Replacements in a minibinder against a SUKH-4 immunity protein

The target is the SUKH-4 immunity protein of a toxin-antitoxin system from Streptosporangiales.

Target sequence: MSERTGRMCAMSDNEALLRRIEGDQDLVDLLTYPCDFDLRQRDPVEAVFLESGMSLTPIAGDGAGGTYFLCGGVDGPVLYTDSEGGAALIAADLTEAVTLIAALPYWRDLDYGGTVEDAEESWTEDDPDFAEYRAELLARLGITPPPSDVLVARLRAALKRTAPDYQPKVRHDDAHGVYEATYTVRFENL

Starting binder sequence: MEELIRFYRKLIKFLFERFQRKYHKDKEFIDFVKKKYIRSKSQAKTEKEYKLFIEYMLLLLKR

Predicted starting complex, target first:
């Protein structure tokens, strides 16, 4: 017998997570650093859209002009765009995305052919306190992430879904006319 | 030549991301360098200009 009153089900786990991170200033700060997932930066470098008409809702940005989007609503997959016209799906939903980003803040660097261990070493050299910030973030989120090989496998699975349905487009309308460009798939070496 | 410029832009972005980690406690300095980084993306540049910016970023990372 359900303990619920039979009223319409409350918000999804993804929506609850989004509201929680948006409403907790310490989580916002820890996602900004060390994760470069800045909930205060929601302006993509260009107005992008999906050919299907599926919505793209920006939820965070990085310091180099990248943007994270929810596709089709709060329970949809997470799309990342960069400032150079590249894009990729990175997770099946927000919970998966936040788990990846909080546990492996260097996930974008894995495209360079290095291992998780290489990226961990590099980031620790840049900031000896990096792992402590990550531990604080994971504790405050209440997340025990799966092993890194599971996280990378999930990331690879999401990346494979990118083309063609999740390649965003941009429409230009200027003095030279109207034309469209399609973002290229990122992280193919991962 | 277009492939070489694309390589320089990738390298600059990578170095800037490292810079942000190394200097994450100094928001004013990050904002100062970020303005230079954004400007580097919004203007056509010669190979020499990209190389000079790369050298600048490398100097910051050595400190």

Nothing here was measured: all structures and effects on binding are a model's predictions.

1. Q: What do Glu17Leu and Arg21Ser do in the binder's first helix? A: The variant is far inferior by the score, with no reliable pose. In the parent sequence, Glu17 forms a salt bridge with target Arg108, while Arg21 forms one with target Asp126 and rests against Tyr33 and Trp123. Neither new residue is charged, so losing these bridges is a plausible cause.

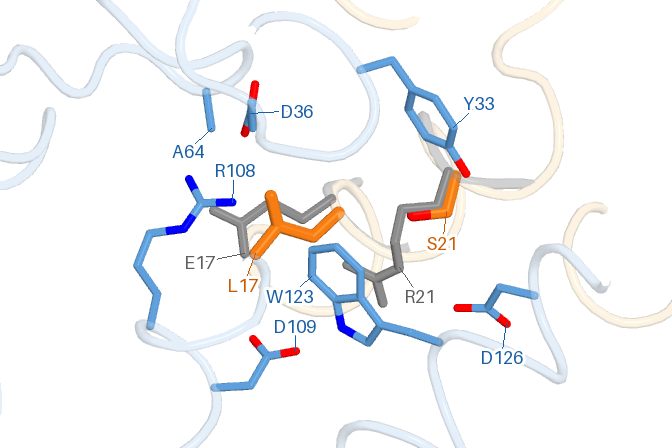
Glu17Leu and Arg21Ser overlaid on the parent pose near target Arg108, Trp123 and Asp126, with old side chains gray, new ones orange and target residues blue. The close-ups each come from a single predicted structure, whose polar contacts are dashed; the text counts only contacts that most of the models share.

2. Q: What about Arg21Met with His24Lys? A: The pair is expected to hurt greatly, and docking becomes uncertain. His24, in the loop after helix 1, normally touches target Tyr33 and Tyr133 and hydrogen-bonds to Asp127. Lysine lacks its ring, and methionine lacks the charge of Arg21; either could matter.

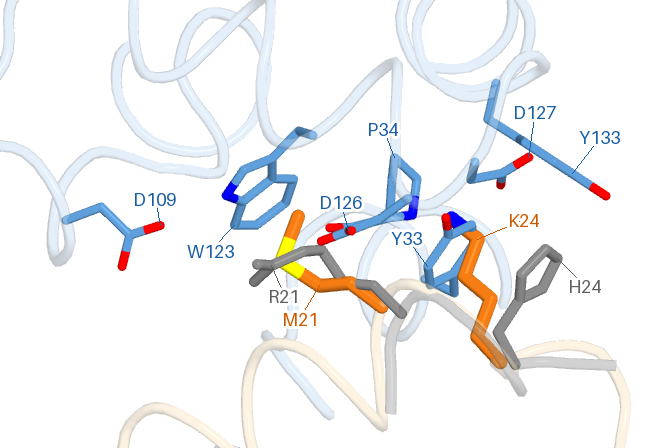
Arg21Met and His24Lys overlaid on the parent pose near target Tyr33, Asp126 and Asp127.

3. Q: How do Phe16Trp and Arg18Lys fare in helix 1? A: They are far inferior by the score and yield no dependable complex. The parent's Phe16 lies against target Ala64, and its Arg18 pairs with Asp126. Tryptophan may be too bulky, or lysine may hold the carboxylate less well than arginine's forked tip.

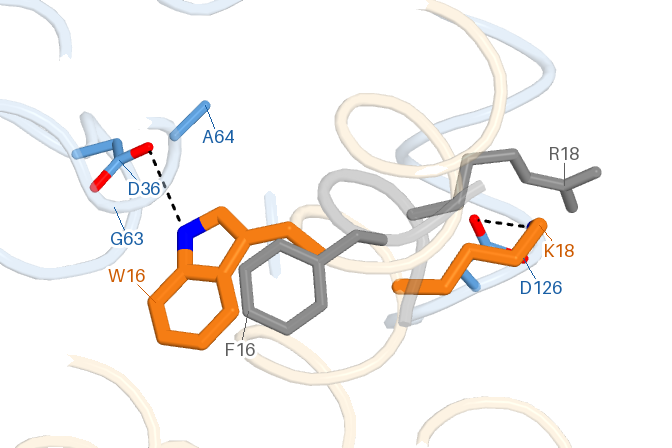
Phe16Trp and Arg18Lys near target Ala64 and Asp126.

4. Q: What follows from Lys25His and Lys34His? A: A large loss is predicted, with the binder's placement unresolved. Loop residue Lys25 only grazes target Asp129 and Tyr133, and Lys34 in helix 2 meets Gly63. Such modest contacts explain little, though shedding positive charge near an acidic surface may contribute.

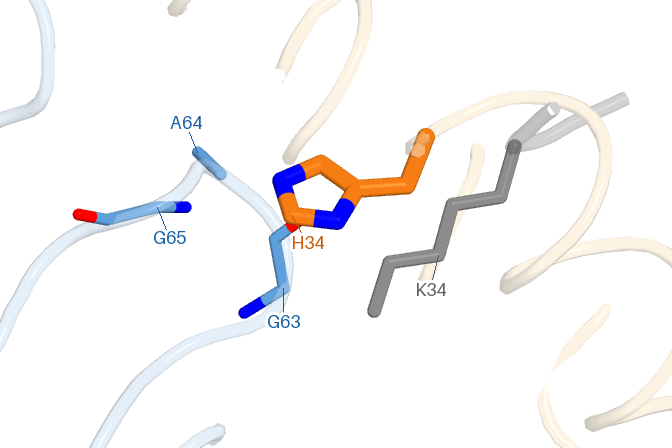
Lys34His near target Gly63, Ala64 and Gly65.

5. Q: How does the loop take His24Val and Lys25Ala? A: These replacements are expected to hurt badly, and no trustworthy pose emerges. Valine cannot make His24's hydrogen bond to target Asp127. That seems a likelier cause than losing Lys25's faint contacts, but the two are not separated.

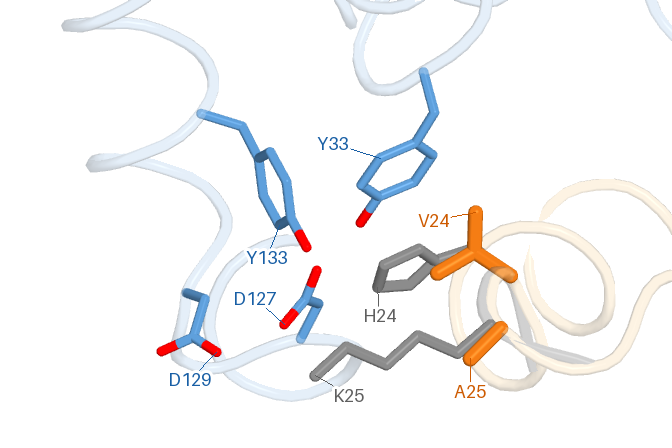
His24Val and Lys25Ala overlaid on the parent pose near target Tyr33, Asp127 and Tyr133.

6. Q: What happens with Arg21Glu and His24Gln? A: By the score, the variant falls far below the parent sequence, and its pose is uncertain. Glutamate would probably repel target Asp126, Arg21's former partner. Glutamine can hydrogen-bond but offers the target's tyrosines no ring.

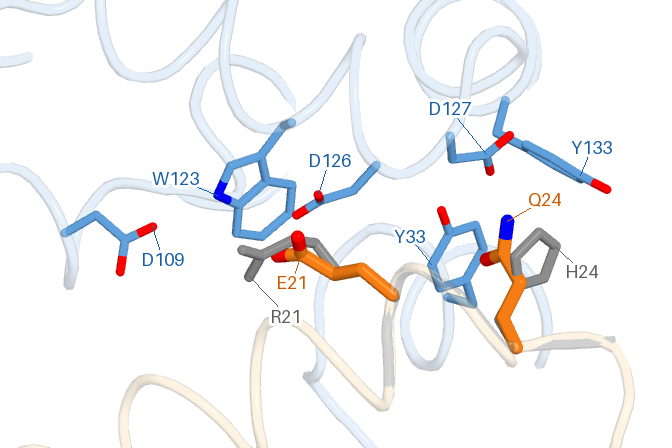
Arg21Glu and His24Gln overlaid on the parent pose near target Tyr33, Asp126 and Asp127.

7. Q: And Phe16His with Arg18Lys? A: This too is far inferior by the score, without a settled pose. Histidine is a more polar neighbor for target Ala64 than phenylalanine. Variant 3 shares Arg18Lys, which casts suspicion on a weakened bridge to Asp126 without clearing either replacement at 16.

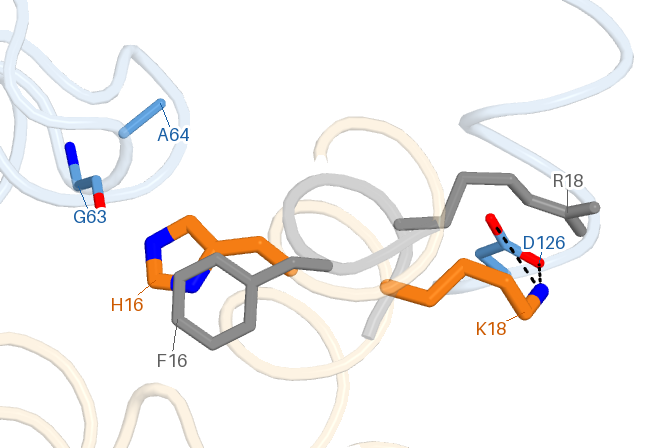
Phe16His and Arg18Lys near target Gly63, Ala64 and Asp126.

8. Q: What is the effect of Arg18Leu and Tyr37Trp? A: They are expected to hurt severely, leaving no credible arrangement. Leucine cannot form Arg18's salt bridge with target Asp126. Tryptophan may also fit poorly where Tyr37, in helix 2, sits against target Ala64.

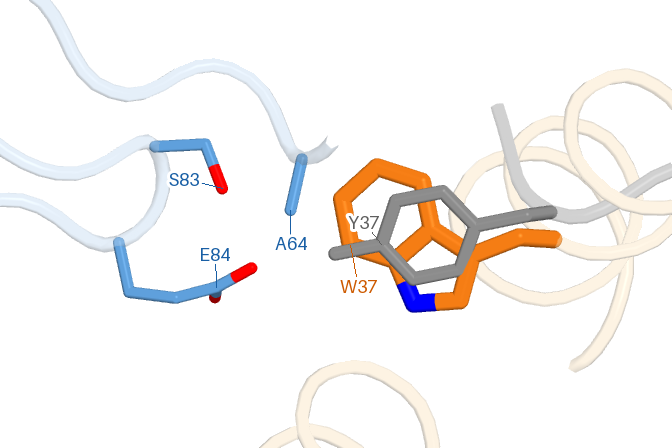
Tyr37Trp overlaid on the parent pose near target Ala64, Ser83 and Glu84.

9. Q: How does helix 2 respond to Lys34Leu and Tyr37His? A: The result is far inferior by the score, and the model cannot place it reliably. The original side chains cover target Gly63 and Ala64. Both replacements are shorter and might leave this loop poorly covered.

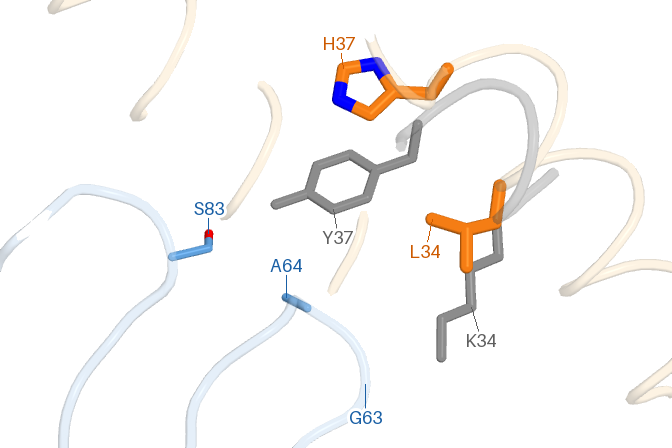
Lys34Leu and Tyr37His overlaid on the parent pose near target Gly63 and Ala64.

10. Q: What comes of Arg21Glu with Tyr37Met? A: Predicted binding suffers greatly, again with no dependable pose. The charge facing target Asp126 is reversed, and the ring against Ala64 is removed. Either might be responsible, so the parent sequence remains the starting design.

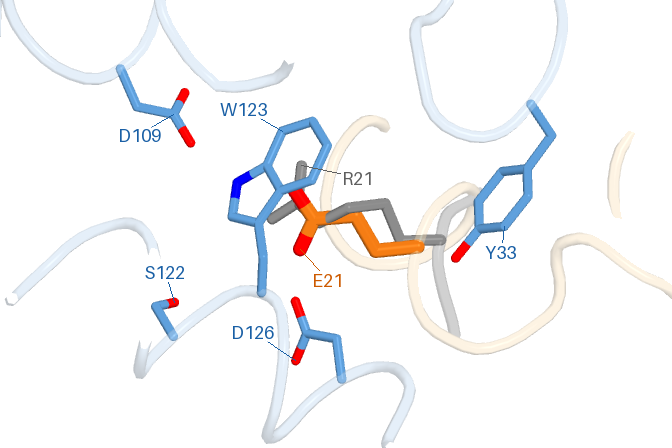
Arg21Glu overlaid on the parent pose near target Tyr33, Trp123 and Asp126.

11. Q: What do Phe14Arg and Lys41Leu bring? A: The variant is superior by the score and becomes the parent sequence. In helix 1, Arg14 keeps phenylalanine's contact with target Tyr112. In helix 2, Leu41 gives up a hydrogen bond to target Ser83 and only brushes Glu84, while binder Phe16 loses touch with Ala64. These contacts do not explain the gain, and neither replacement can be credited alone.

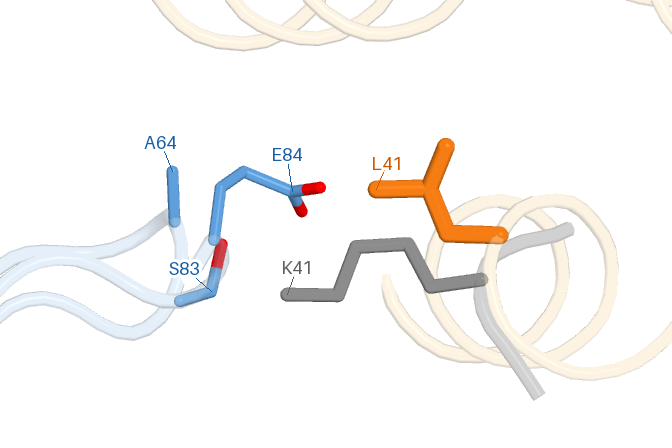
Lys41Leu near target Ala64, Ser83 and Glu84.

12. Q: What about Lys10Trp and Gln20Leu in helix 1? A: They are expected to hurt and are not kept. Where Lys10 hardly reaches target Tyr112, Trp10 lies against Asp109, Asp111 and Tyr112 and hydrogen-bonds to the Arg108 backbone. Leu20 retains the contact with target Gly63.

However, the pose shifts. Binder Phe7 reaches target Tyr112 and binder Lys13 pairs with Glu84, but binder Arg14 nears the like-charged Arg108, and His24 loses its hold on Asp127 and Tyr133. Those costs may outweigh the new contacts.

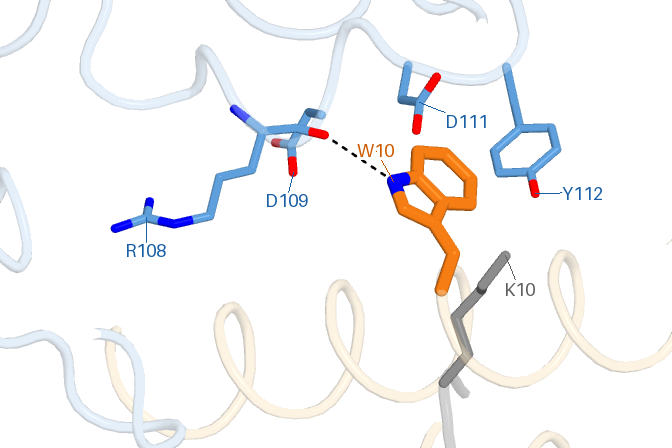
Lys10Trp near target Arg108, Asp109, Asp111 and Tyr112.

13. Q: How do Arg21Asn and His24Val compare with the parent sequence? A: They are far inferior by the score, with no convincing pose. Asparagine is short and neutral and valine is nonpolar, so the links to target Asp126 and Asp127 are presumably lost.

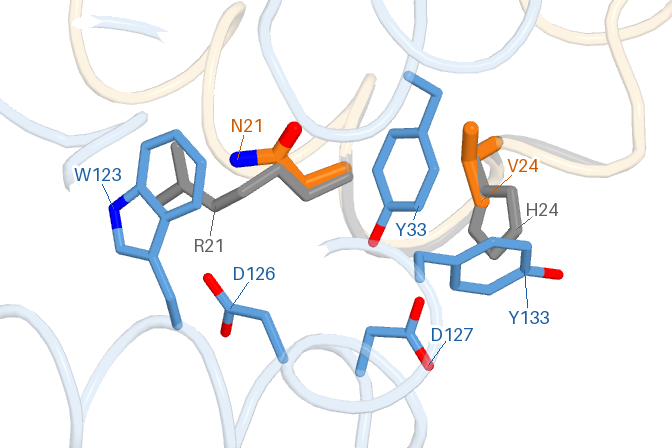
Arg21Asn and His24Val overlaid on the parent pose near target Trp123, Asp126 and Asp127.

14. Q: What changes with Leu11Glu and Ile38Phe? A: The pair is expected to help and is carried into the parent sequence. Position 11, in helix 1, has no lasting target contact before or after. Neither does Ile38 in helix 2, but Phe38 reaches target Ala64 and Gly65. Binder Phe16 and Lys34 regain Ala64 and Gly63, while Gln20 slips off Gly63. A flat ring against these small loop residues could explain the gain, though Glu11 may contribute.

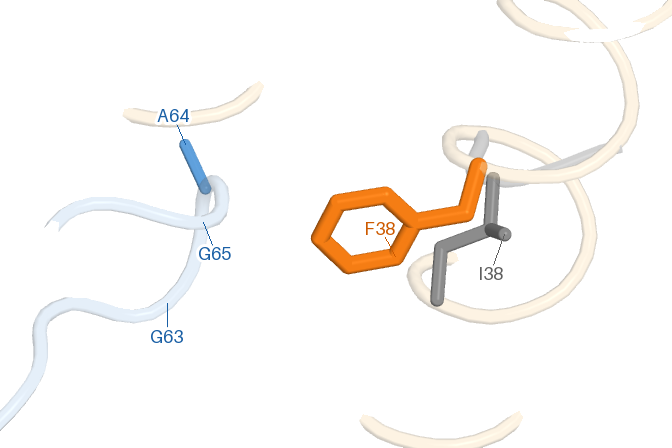
Ile38Phe near target Gly63, Ala64 and Gly65.

15. Q: What does combining Arg18Lys and Tyr37Trp do? A: The variant is far inferior by the score and lacks a reliable pose. In the parent sequence, Arg18 both leans on and salt-bridges target Asp126, and Tyr37 meets Ala64. Each replacement has appeared in a heavy loss before, so either or both may fit poorly.

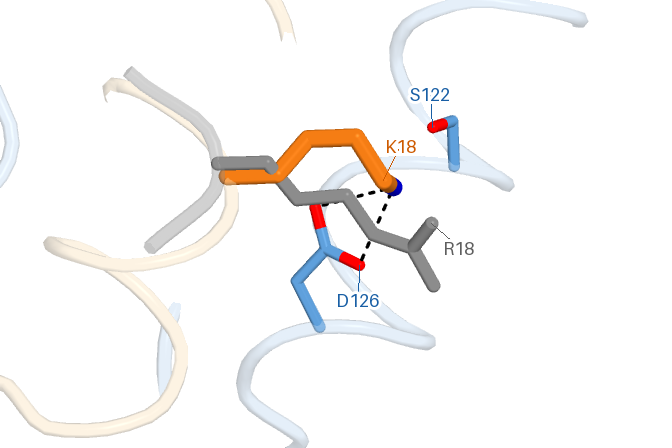
Arg18Lys near target Ser122 and Asp126.

16. Q: What about Ser42Ala in helix 2 and Leu59Ser in helix 3? A: The variant is about level by the score and is not adopted. Neither position holds a steady contact with the target before or after, which probably explains the indifference.

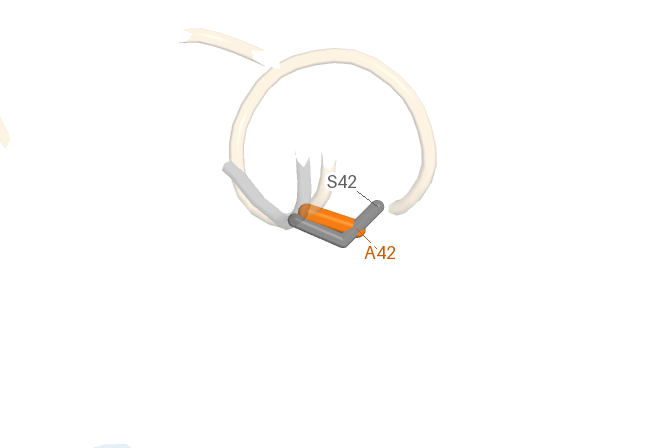
Ser42Ala, with no target residue close enough to be drawn.

17. Q: What results from Gln20Met and Thr46Glu? A: They are expected to make little difference, and the parent sequence stands. Met20 settles against target Gly63, whereas Gln20 only skims Gly63 and Asp36. Loop position 46 stays out of steady contact. The added packing brings no evident benefit in this pairing.

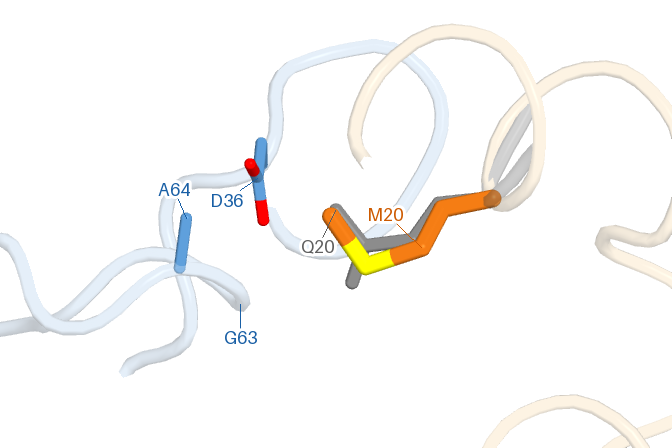
Gln20Met near target Asp36, Gly63 and Ala64.

The best design is variant 14, carrying Leu11Glu, Phe14Arg, Ile38Phe and Lys41Leu. It is far superior to the start by the score, and its interface is predicted with confidence.

Final binder sequence: MEELIRFYRKEIKRLFERFQRKYHKDKEFIDFVKKKYFRSLSQAKTEKEYKLFIEYMLLLLKR

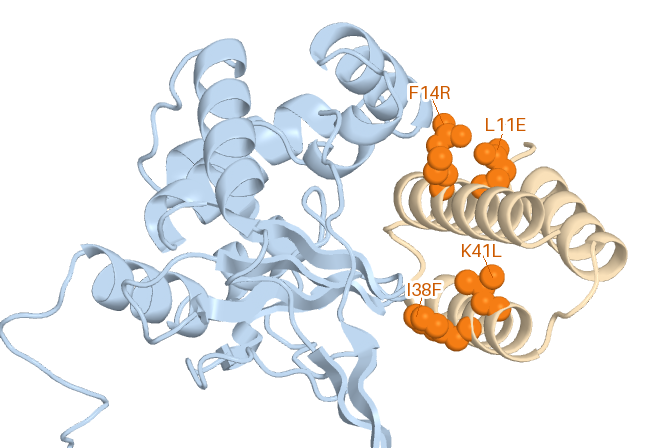
The final complex, with the target pale blue, the binder pale orange and side chains that differ from the start as orange spheres.

The predictions favor arginines at binder positions 18 and 21, both bridging to target Asp126, with Arg21 also against Tyr33 and Trp123. They favor histidine at 24, touching target Tyr33 and Tyr133 and hydrogen-bonding to Asp127. Binder Arg9 and Glu17 add bridges to target Glu84 and Arg108, although Glu17 also sits near the like-charged Asp36, Asp62 and Asp109.

Over the target's Gly63–Gly65 loop, the favored design places the aromatic rings of Phe16, Tyr37 and Phe38, alongside the long side chains of Lys13 and Lys34.

The predictions argue against replacing binder residues 18, 21, 24, 34 or 37, even conservatively, and against adding bulk if it pulls His24 away. Because replacements always come in pairs here, the evidence for any single position is indirect.